# Fitting an antibody to a Tumebacillus sigma region 4 domain

The antibody covers a largely helical surface of the target, where leucine and valine side chains lie among acidic and basic neighbours, with a few loop residues completing the site. The target is an RNA polymerase sigma factor 70 region 4 type 2 domain-containing protein from Tumebacillus, and the binder is an Fv.

Target sequence: MGMVKRDIDKGRRMADVFDYGSTAALKTALRSLHKLRLSAEQGCPTAQAILIDLKTALGEYKSDEVLGRVVVTDRQKEAIVLHLIDDRSLQETAQLLGVDPTAISHRVASGLKRMMHFLQTGRAA

Starting Fv: VH: EVQLVESGGGLVQPGGSLRLSCAASGFTISSYFIHWVRQAPGKGLEWVARIKPDAGLTNYADSVKGRFTISADTSKNTAYLQMNSLRAEDTAVYYCARGSDKSLFHGFDYWGQGTLVTVSS VL: DIQMTQSPSSLSASVGDRVTITCRASQDFIFGLAWYQQKPGKAPKLLIYSVDKLQSGVPSRFSGSGSGTDFTLTISSLQPEDFATYYCQQLVSLPLTFGQGTKVEIK

All structures and changes in binding here are computed, and none has been measured. Heavy and light chain residues carry H: and L:, target residues have no prefix, and numbering runs sequentially along each chain. Each variant is made from the baseline, the best design so far.

## Variant 1

Predicted affinity after H:F33L + L:F29W stands far below that of the starting design. H:F33 in CDR-H1 normally rests on L97, while L:F29 in CDR-L1 only grazes H34 and D86. The variant cannot be placed reliably, so contacts cannot tell us which mutation hurts.

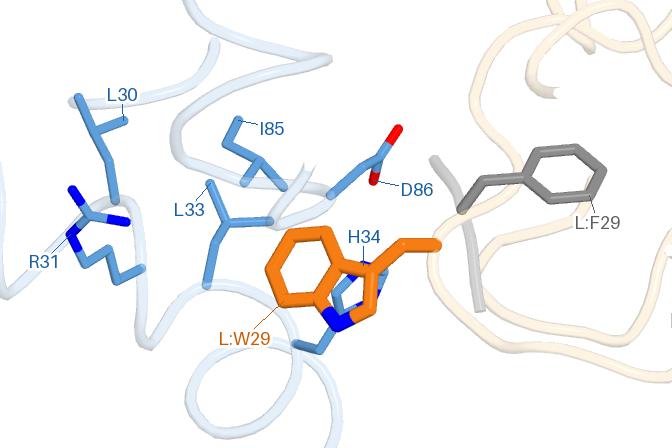
L:F29W is overlaid on the earlier pose near L33, H34, I85 and D86, with the old side chain gray, the new one orange and target residues blue. In every panel, a dashed line is a polar contact in that particular model; the description keeps to bonds found in a majority of the models.

## Variant 2

With H:R50F + H:F105Y + L:D28E, the antibody is predicted to bind far less avidly. In the baseline, H:R50 in CDR-H2 hydrogen-bonds to the backbone of Q95 and L96, H:F105 in CDR-H3 lies against E78, V81 and L82, and L:D28 meets H34. Phenylalanine cannot replace the arginine's hydrogen bonds, a plausible cost, though there is no dependable structure to check.

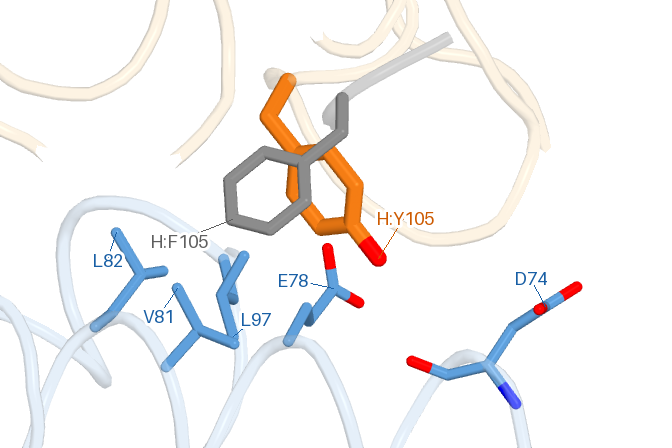
H:F105Y is overlaid on the earlier pose beside E78, V81 and L82.

## Variant 3

If the antibody acquires H:K52E + L:I30P, the complex is expected to be much less stable. H:K52 skims G98, and L:I30 lightly touches L33, H34, K55, V81, I85 and D86. The new pose is uncertain. Proline might distort CDR-L1, but the charge reversal could also contribute.

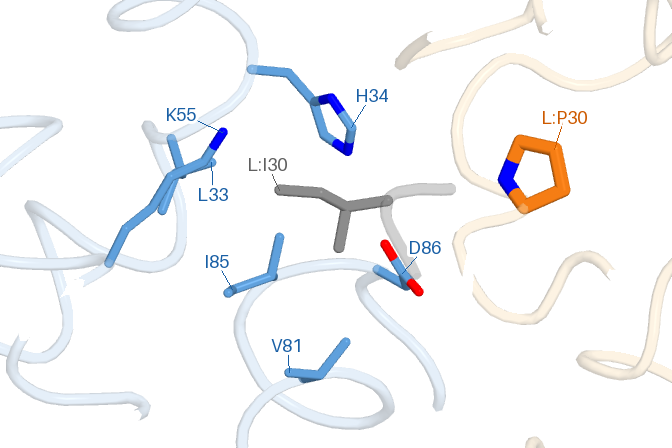
L:I30P is overlaid on the earlier pose among L33, H34, I85 and D86.

## Variant 4

The H:F105Y + L:L91I variant shows essentially unchanged predicted binding and is not kept. Tyrosine holds onto E78 and V81 but leaves L82, while L:I91 in CDR-L3 grazes L96 as the leucine did. The site seems to accept another aromatic ring, so H:F105Y alone probably does not explain variant 2.

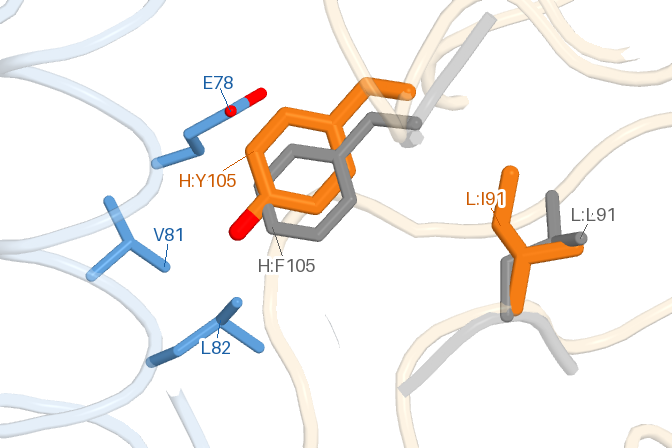
H:F105Y + L:L91I is shown with E78, V81 and L82.

## Variant 5

For H:F105L + L:S93G + L:L96D, computed binding deteriorates sharply. H:L105 loses L82, L:G93 remains marginal near R88 and L96, and L:D96 gives up a faint contact with the target's L96. Tyrosine also lost L82 without evident harm, so the missing ring or the new charge in CDR-L3 is a likelier cause.

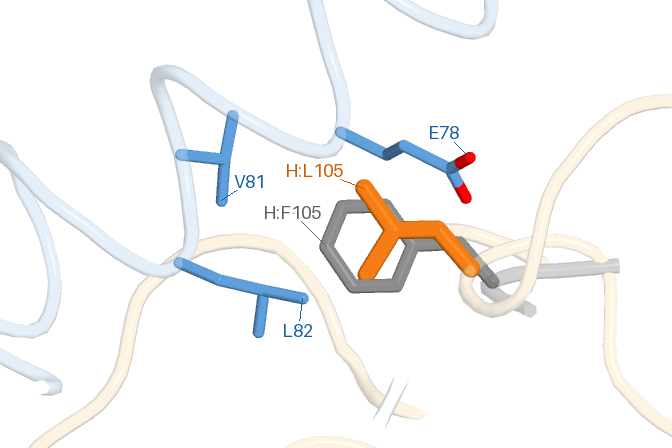
H:F105L is shown against E78, V81 and L82.

## Variant 6

Modelled affinity after L:F31P + L:S93N falls below the baseline's. L:F31 spreads across L58, E60, K77 and V81, whereas proline reaches only V81. L:N93 gains a hydrogen bond to R88, apparently too little to offset the reduced coverage or the constraint on the loop.

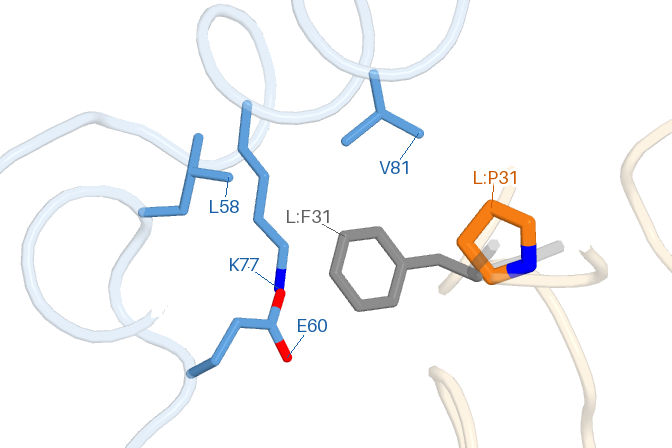
L:F31P is shown with L58, E60, K77 and V81.

## Variant 7

With H:F33L + L:L96I, the antibody may well bind as before, according to the prediction, and the baseline stays. H:L33 no longer holds L97, and L:I96 has no steady partner. The ring's contact with L97 looks dispensable, which shifts suspicion in variant 1 toward L:F29W.

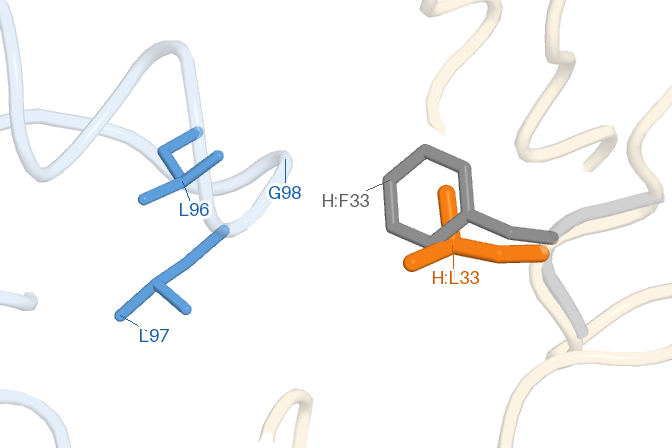
H:F33L is shown near L96, L97 and G98.

## Variant 8

Given H:K102E + H:F105R, the modelled complex is far less stable. H:R105 keeps E78 but abandons V81 and L82, nonpolar side chains that are presumably poor company for a charge. H:E102 grazes only R75, where the lysine also brushed D74 and E78, and neighbouring H:D101 loses its backbone hydrogen bond to R75. Either mutation could be responsible.

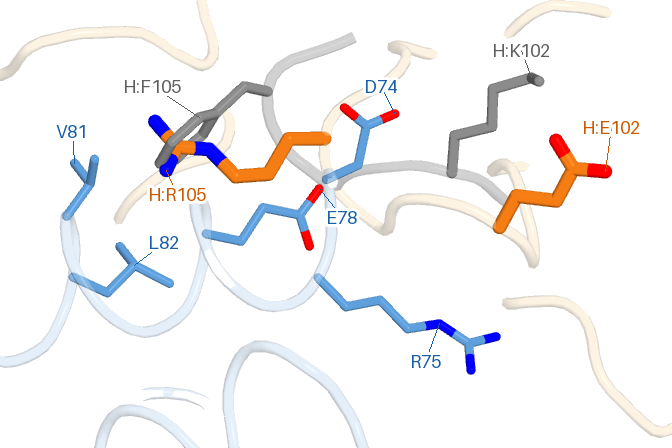
H:K102E + H:F105R is shown with D74, R75, E78, V81 and L82.

## Variant 9

The H:L57S + L:F31L variant shows about the same predicted binding and is set aside. H:S57 in CDR-H2 stays peripheral, brushing G98 but no longer Q95. L:L31 loses L58 yet still covers E60, K77 and V81, suggesting that a medium-sized hydrophobic side chain is enough here.

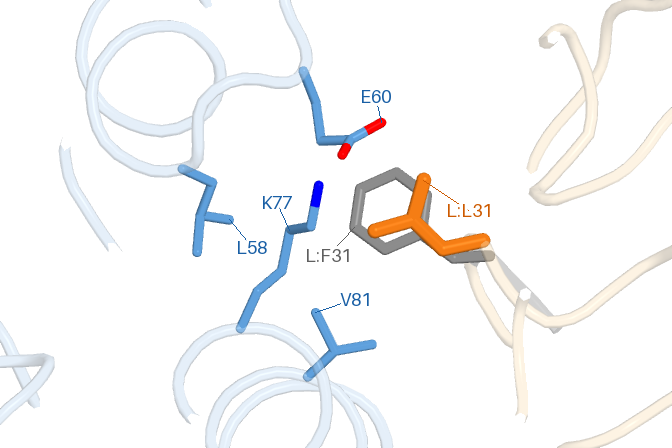
L:F31L is shown with L58, E60, K77 and V81.

## Variant 10

For H:F105N + L:F31K + L:L94M, predicted binding drops steeply. Both rings that meet V81 become polar side chains, and the CDR-L3 leucine lying on L96 changes too. No trustworthy pose emerges, so lost hydrophobic packing is only an inference.

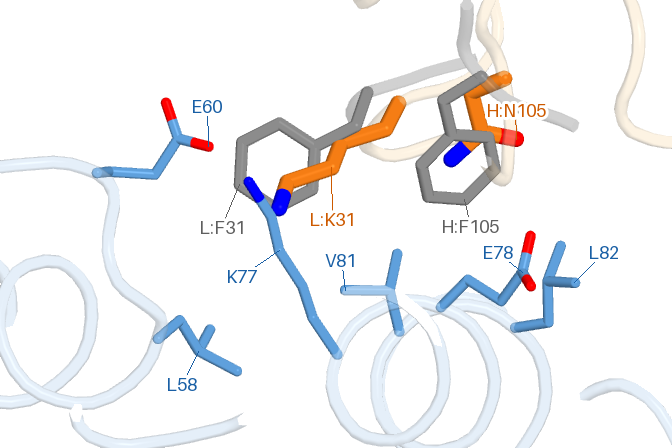
H:F105N + L:F31K is overlaid on the earlier pose near E60, K77, E78, V81 and L82.

## Variant 11

Computed affinity after H:R50L + H:F105L stands far below the baseline's. The complex cannot be modelled with confidence, but leucine offers neither donors for the Q95 and L96 backbone nor a flat ring for E78, V81 and L82. Both losses could matter.

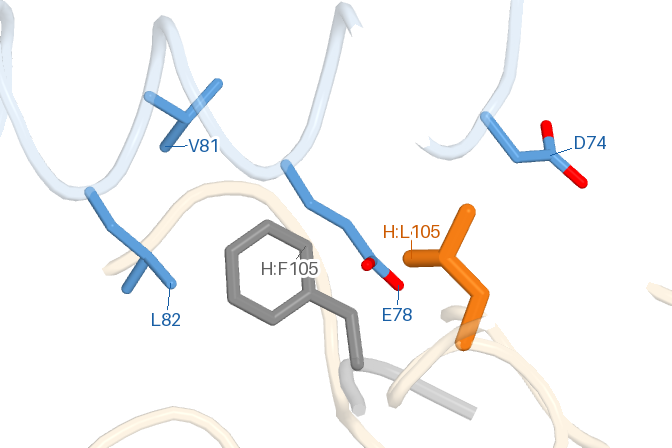
H:F105L is shown with D74, E78, V81 and L82.

## Variant 12

With L:D28E + L:F31Y, the antibody is expected to bind more avidly, and this becomes the baseline. L:E28 stays against H34 and adds a salt bridge to R37. L:Y31 leaves L58 but retains E60, K77 and V81, and now hydrogen-bonds to E60. Each mutation adds a polar partner while preserving most of the packing, and either may account for the gain.

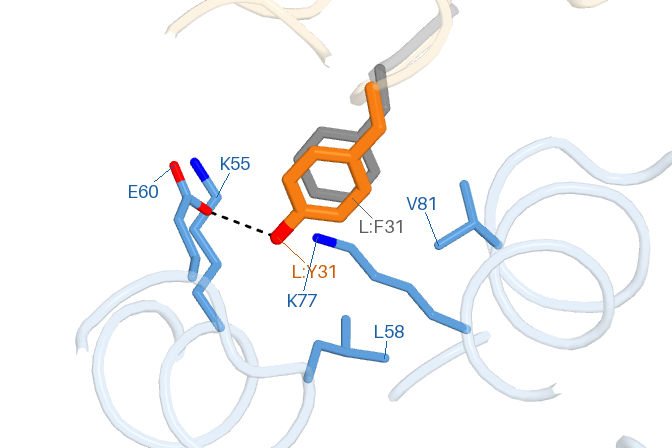
L:F31Y is shown with L58, E60, K77 and V81.

## Variant 13

If the new baseline acquires H:F105L + L:F29W, the complex is predicted to be much less stable. H:L105 retains only E78. L:W29 engages L33, K55, L58, V81 and I85, far more than the phenylalanine did, and its backbone hydrogen-bonds to Y61. But the antibody shifts, L:E28 leaves H34, and L:Y31 loses K77 and its bond to E60. The tryptophan may win its contacts at its neighbours' expense, though H:F105L is also suspect.

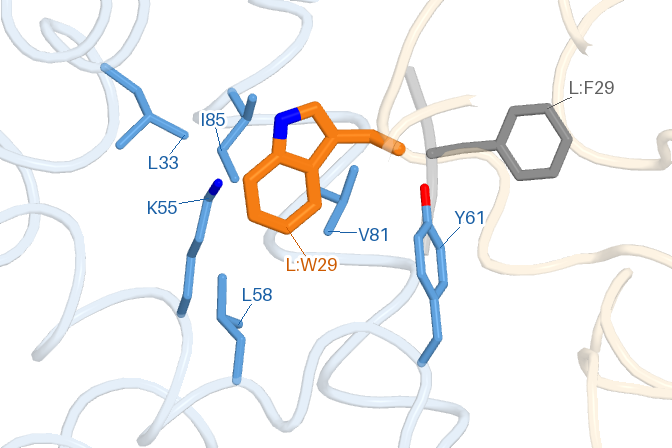
L:F29W is shown near L33, K55, L58, Y61, V81 and I85, with the old antibody overlaid on the new pose.

## Variant 14

The H:L57N + H:H106Y variant shows better predicted binding, and both mutations carry forward. H:N57 settles against G98, which leucine only skimmed. In CDR-H3, H:Y106 turns a glancing contact with D74 into a hydrogen bond, plausibly because tyrosine reaches farther than histidine. H:S103 also regains its bond to E78, and L:I30 closes on L33. The credit cannot be divided between the mutations.

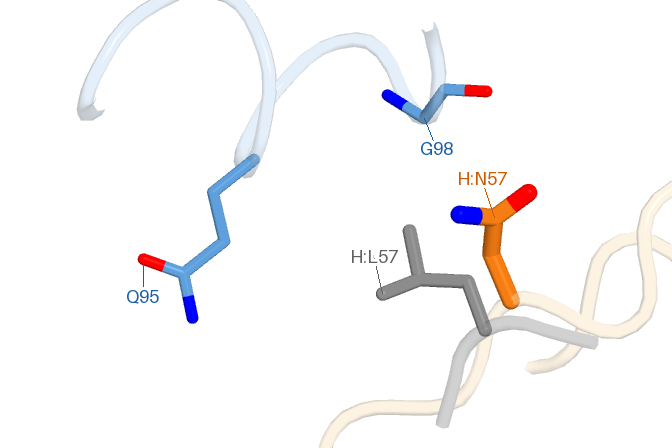
H:L57N is shown beside Q95 and G98.

## Variant 15

For L:E28L + L:S93R, computed binding holds steady, and the baseline is retained. L:L28 keeps H34 but forfeits the R37 salt bridge. L:R93, replacing a scarcely engaged serine, forms a salt bridge with E92 while pressing against the like-charged R88. The gains and costs may simply cancel.

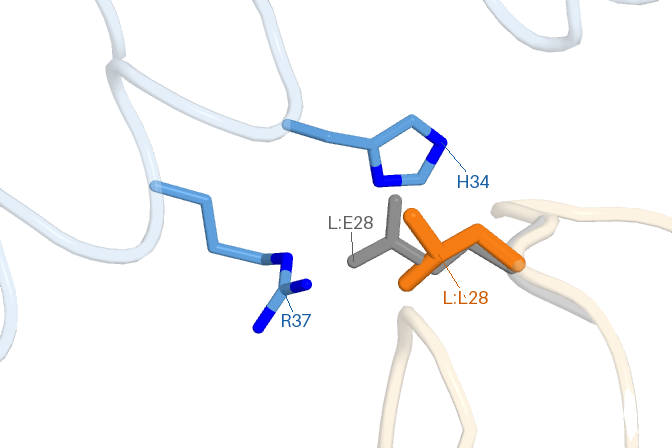
L:E28L is shown with H34 and R37.

## Variant 16

Predicted affinity after H:R50K + L:E28D + L:L91F stands above the baseline's, and the variant replaces it. H:K50 preserves the hydrogen bonds to the Q95 and L96 backbone and also leans on L96. L:D28 restores the starting residue yet keeps H34 and the R37 salt bridge, so glutamate's extra length seems unnecessary. L:F91 merely brushes L82 as well as L96. Elsewhere, L:Q27 bonds to R88, L:F29 meets D86 and H:F33 meets G98, suggesting a closer overall fit that no single mutation can claim.

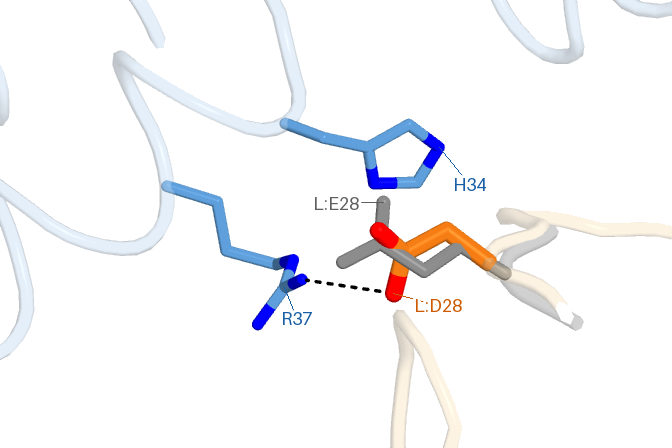
L:E28D is shown with H34 and R37.

## Variant 17

With H:S103Y + L:V92I, the antibody is predicted to bind much as before, and neither mutation is kept. H:Y103 trades serine's hydrogen bond to E78 for broader packing across D74, K77 and E78, perhaps an even exchange. L:I92 sits on L82 and R88 just as valine does.

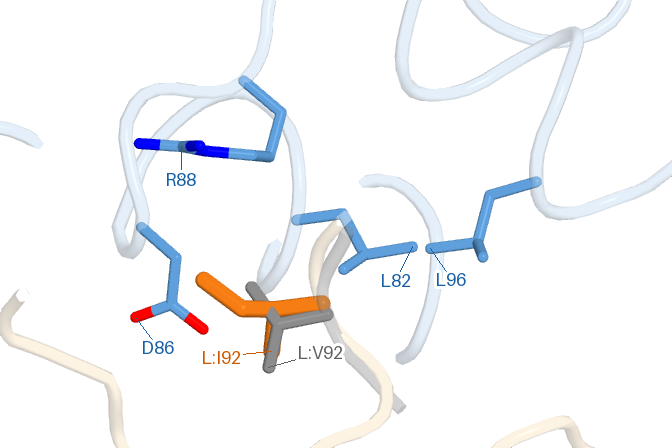
L:V92I is shown with L82, D86, R88 and L96.

## The resulting antibody

The best design is variant 16, which differs from the start by H:R50K + H:L57N + H:H106Y + L:F31Y + L:L91F. Its predicted binding is far better than the starting antibody's, and its interface is modelled with confidence.

Final Fv: VH: EVQLVESGGGLVQPGGSLRLSCAASGFTISSYFIHWVRQAPGKGLEWVAKIKPDAGNTNYADSVKGRFTISADTSKNTAYLQMNSLRAEDTAVYYCARGSDKSLFYGFDYWGQGTLVTVSS VL: DIQMTQSPSSLSASVGDRVTITCRASQDFIYGLAWYQQKPGKAPKLLIYSVDKLQSGVPSRFSGSGSGTDFTLTISSLQPEDFATYYCQQFVSLPLTFGQGTKVEIK

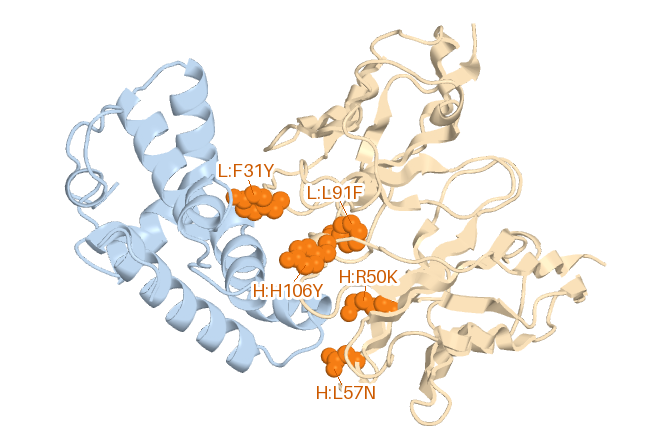
The final complex shows the target in pale blue and the antibody in pale orange, with side chains that differ from the start as orange spheres.

## What this target wants

The predictions most consistently favor an aromatic ring at H:105, over E78 and V81. Every variant with leucine, arginine or asparagine there fares far worse, although each carries other mutations too. They also favor a long, positive hydrogen-bond donor at H:50 for the Q95 and L96 backbone, and a substantial side chain at L:31 across E60, K77 and V81. Leucine appears sufficient there, while tyrosine adds a bond to E60. H:L104, never varied, covers L96 and L97.

Around this core, the favored designs place an acid at L:28 by R37, tyrosine at H:106 by D74 and asparagine at H:57 against G98, though none is tested alone. H:33, H:103 and L:92 appear more forgiving. The predictions argue against hydrophobic replacements at H:50, proline at L:30 or L:31, and tryptophan at L:29, however many new contacts it seems to offer.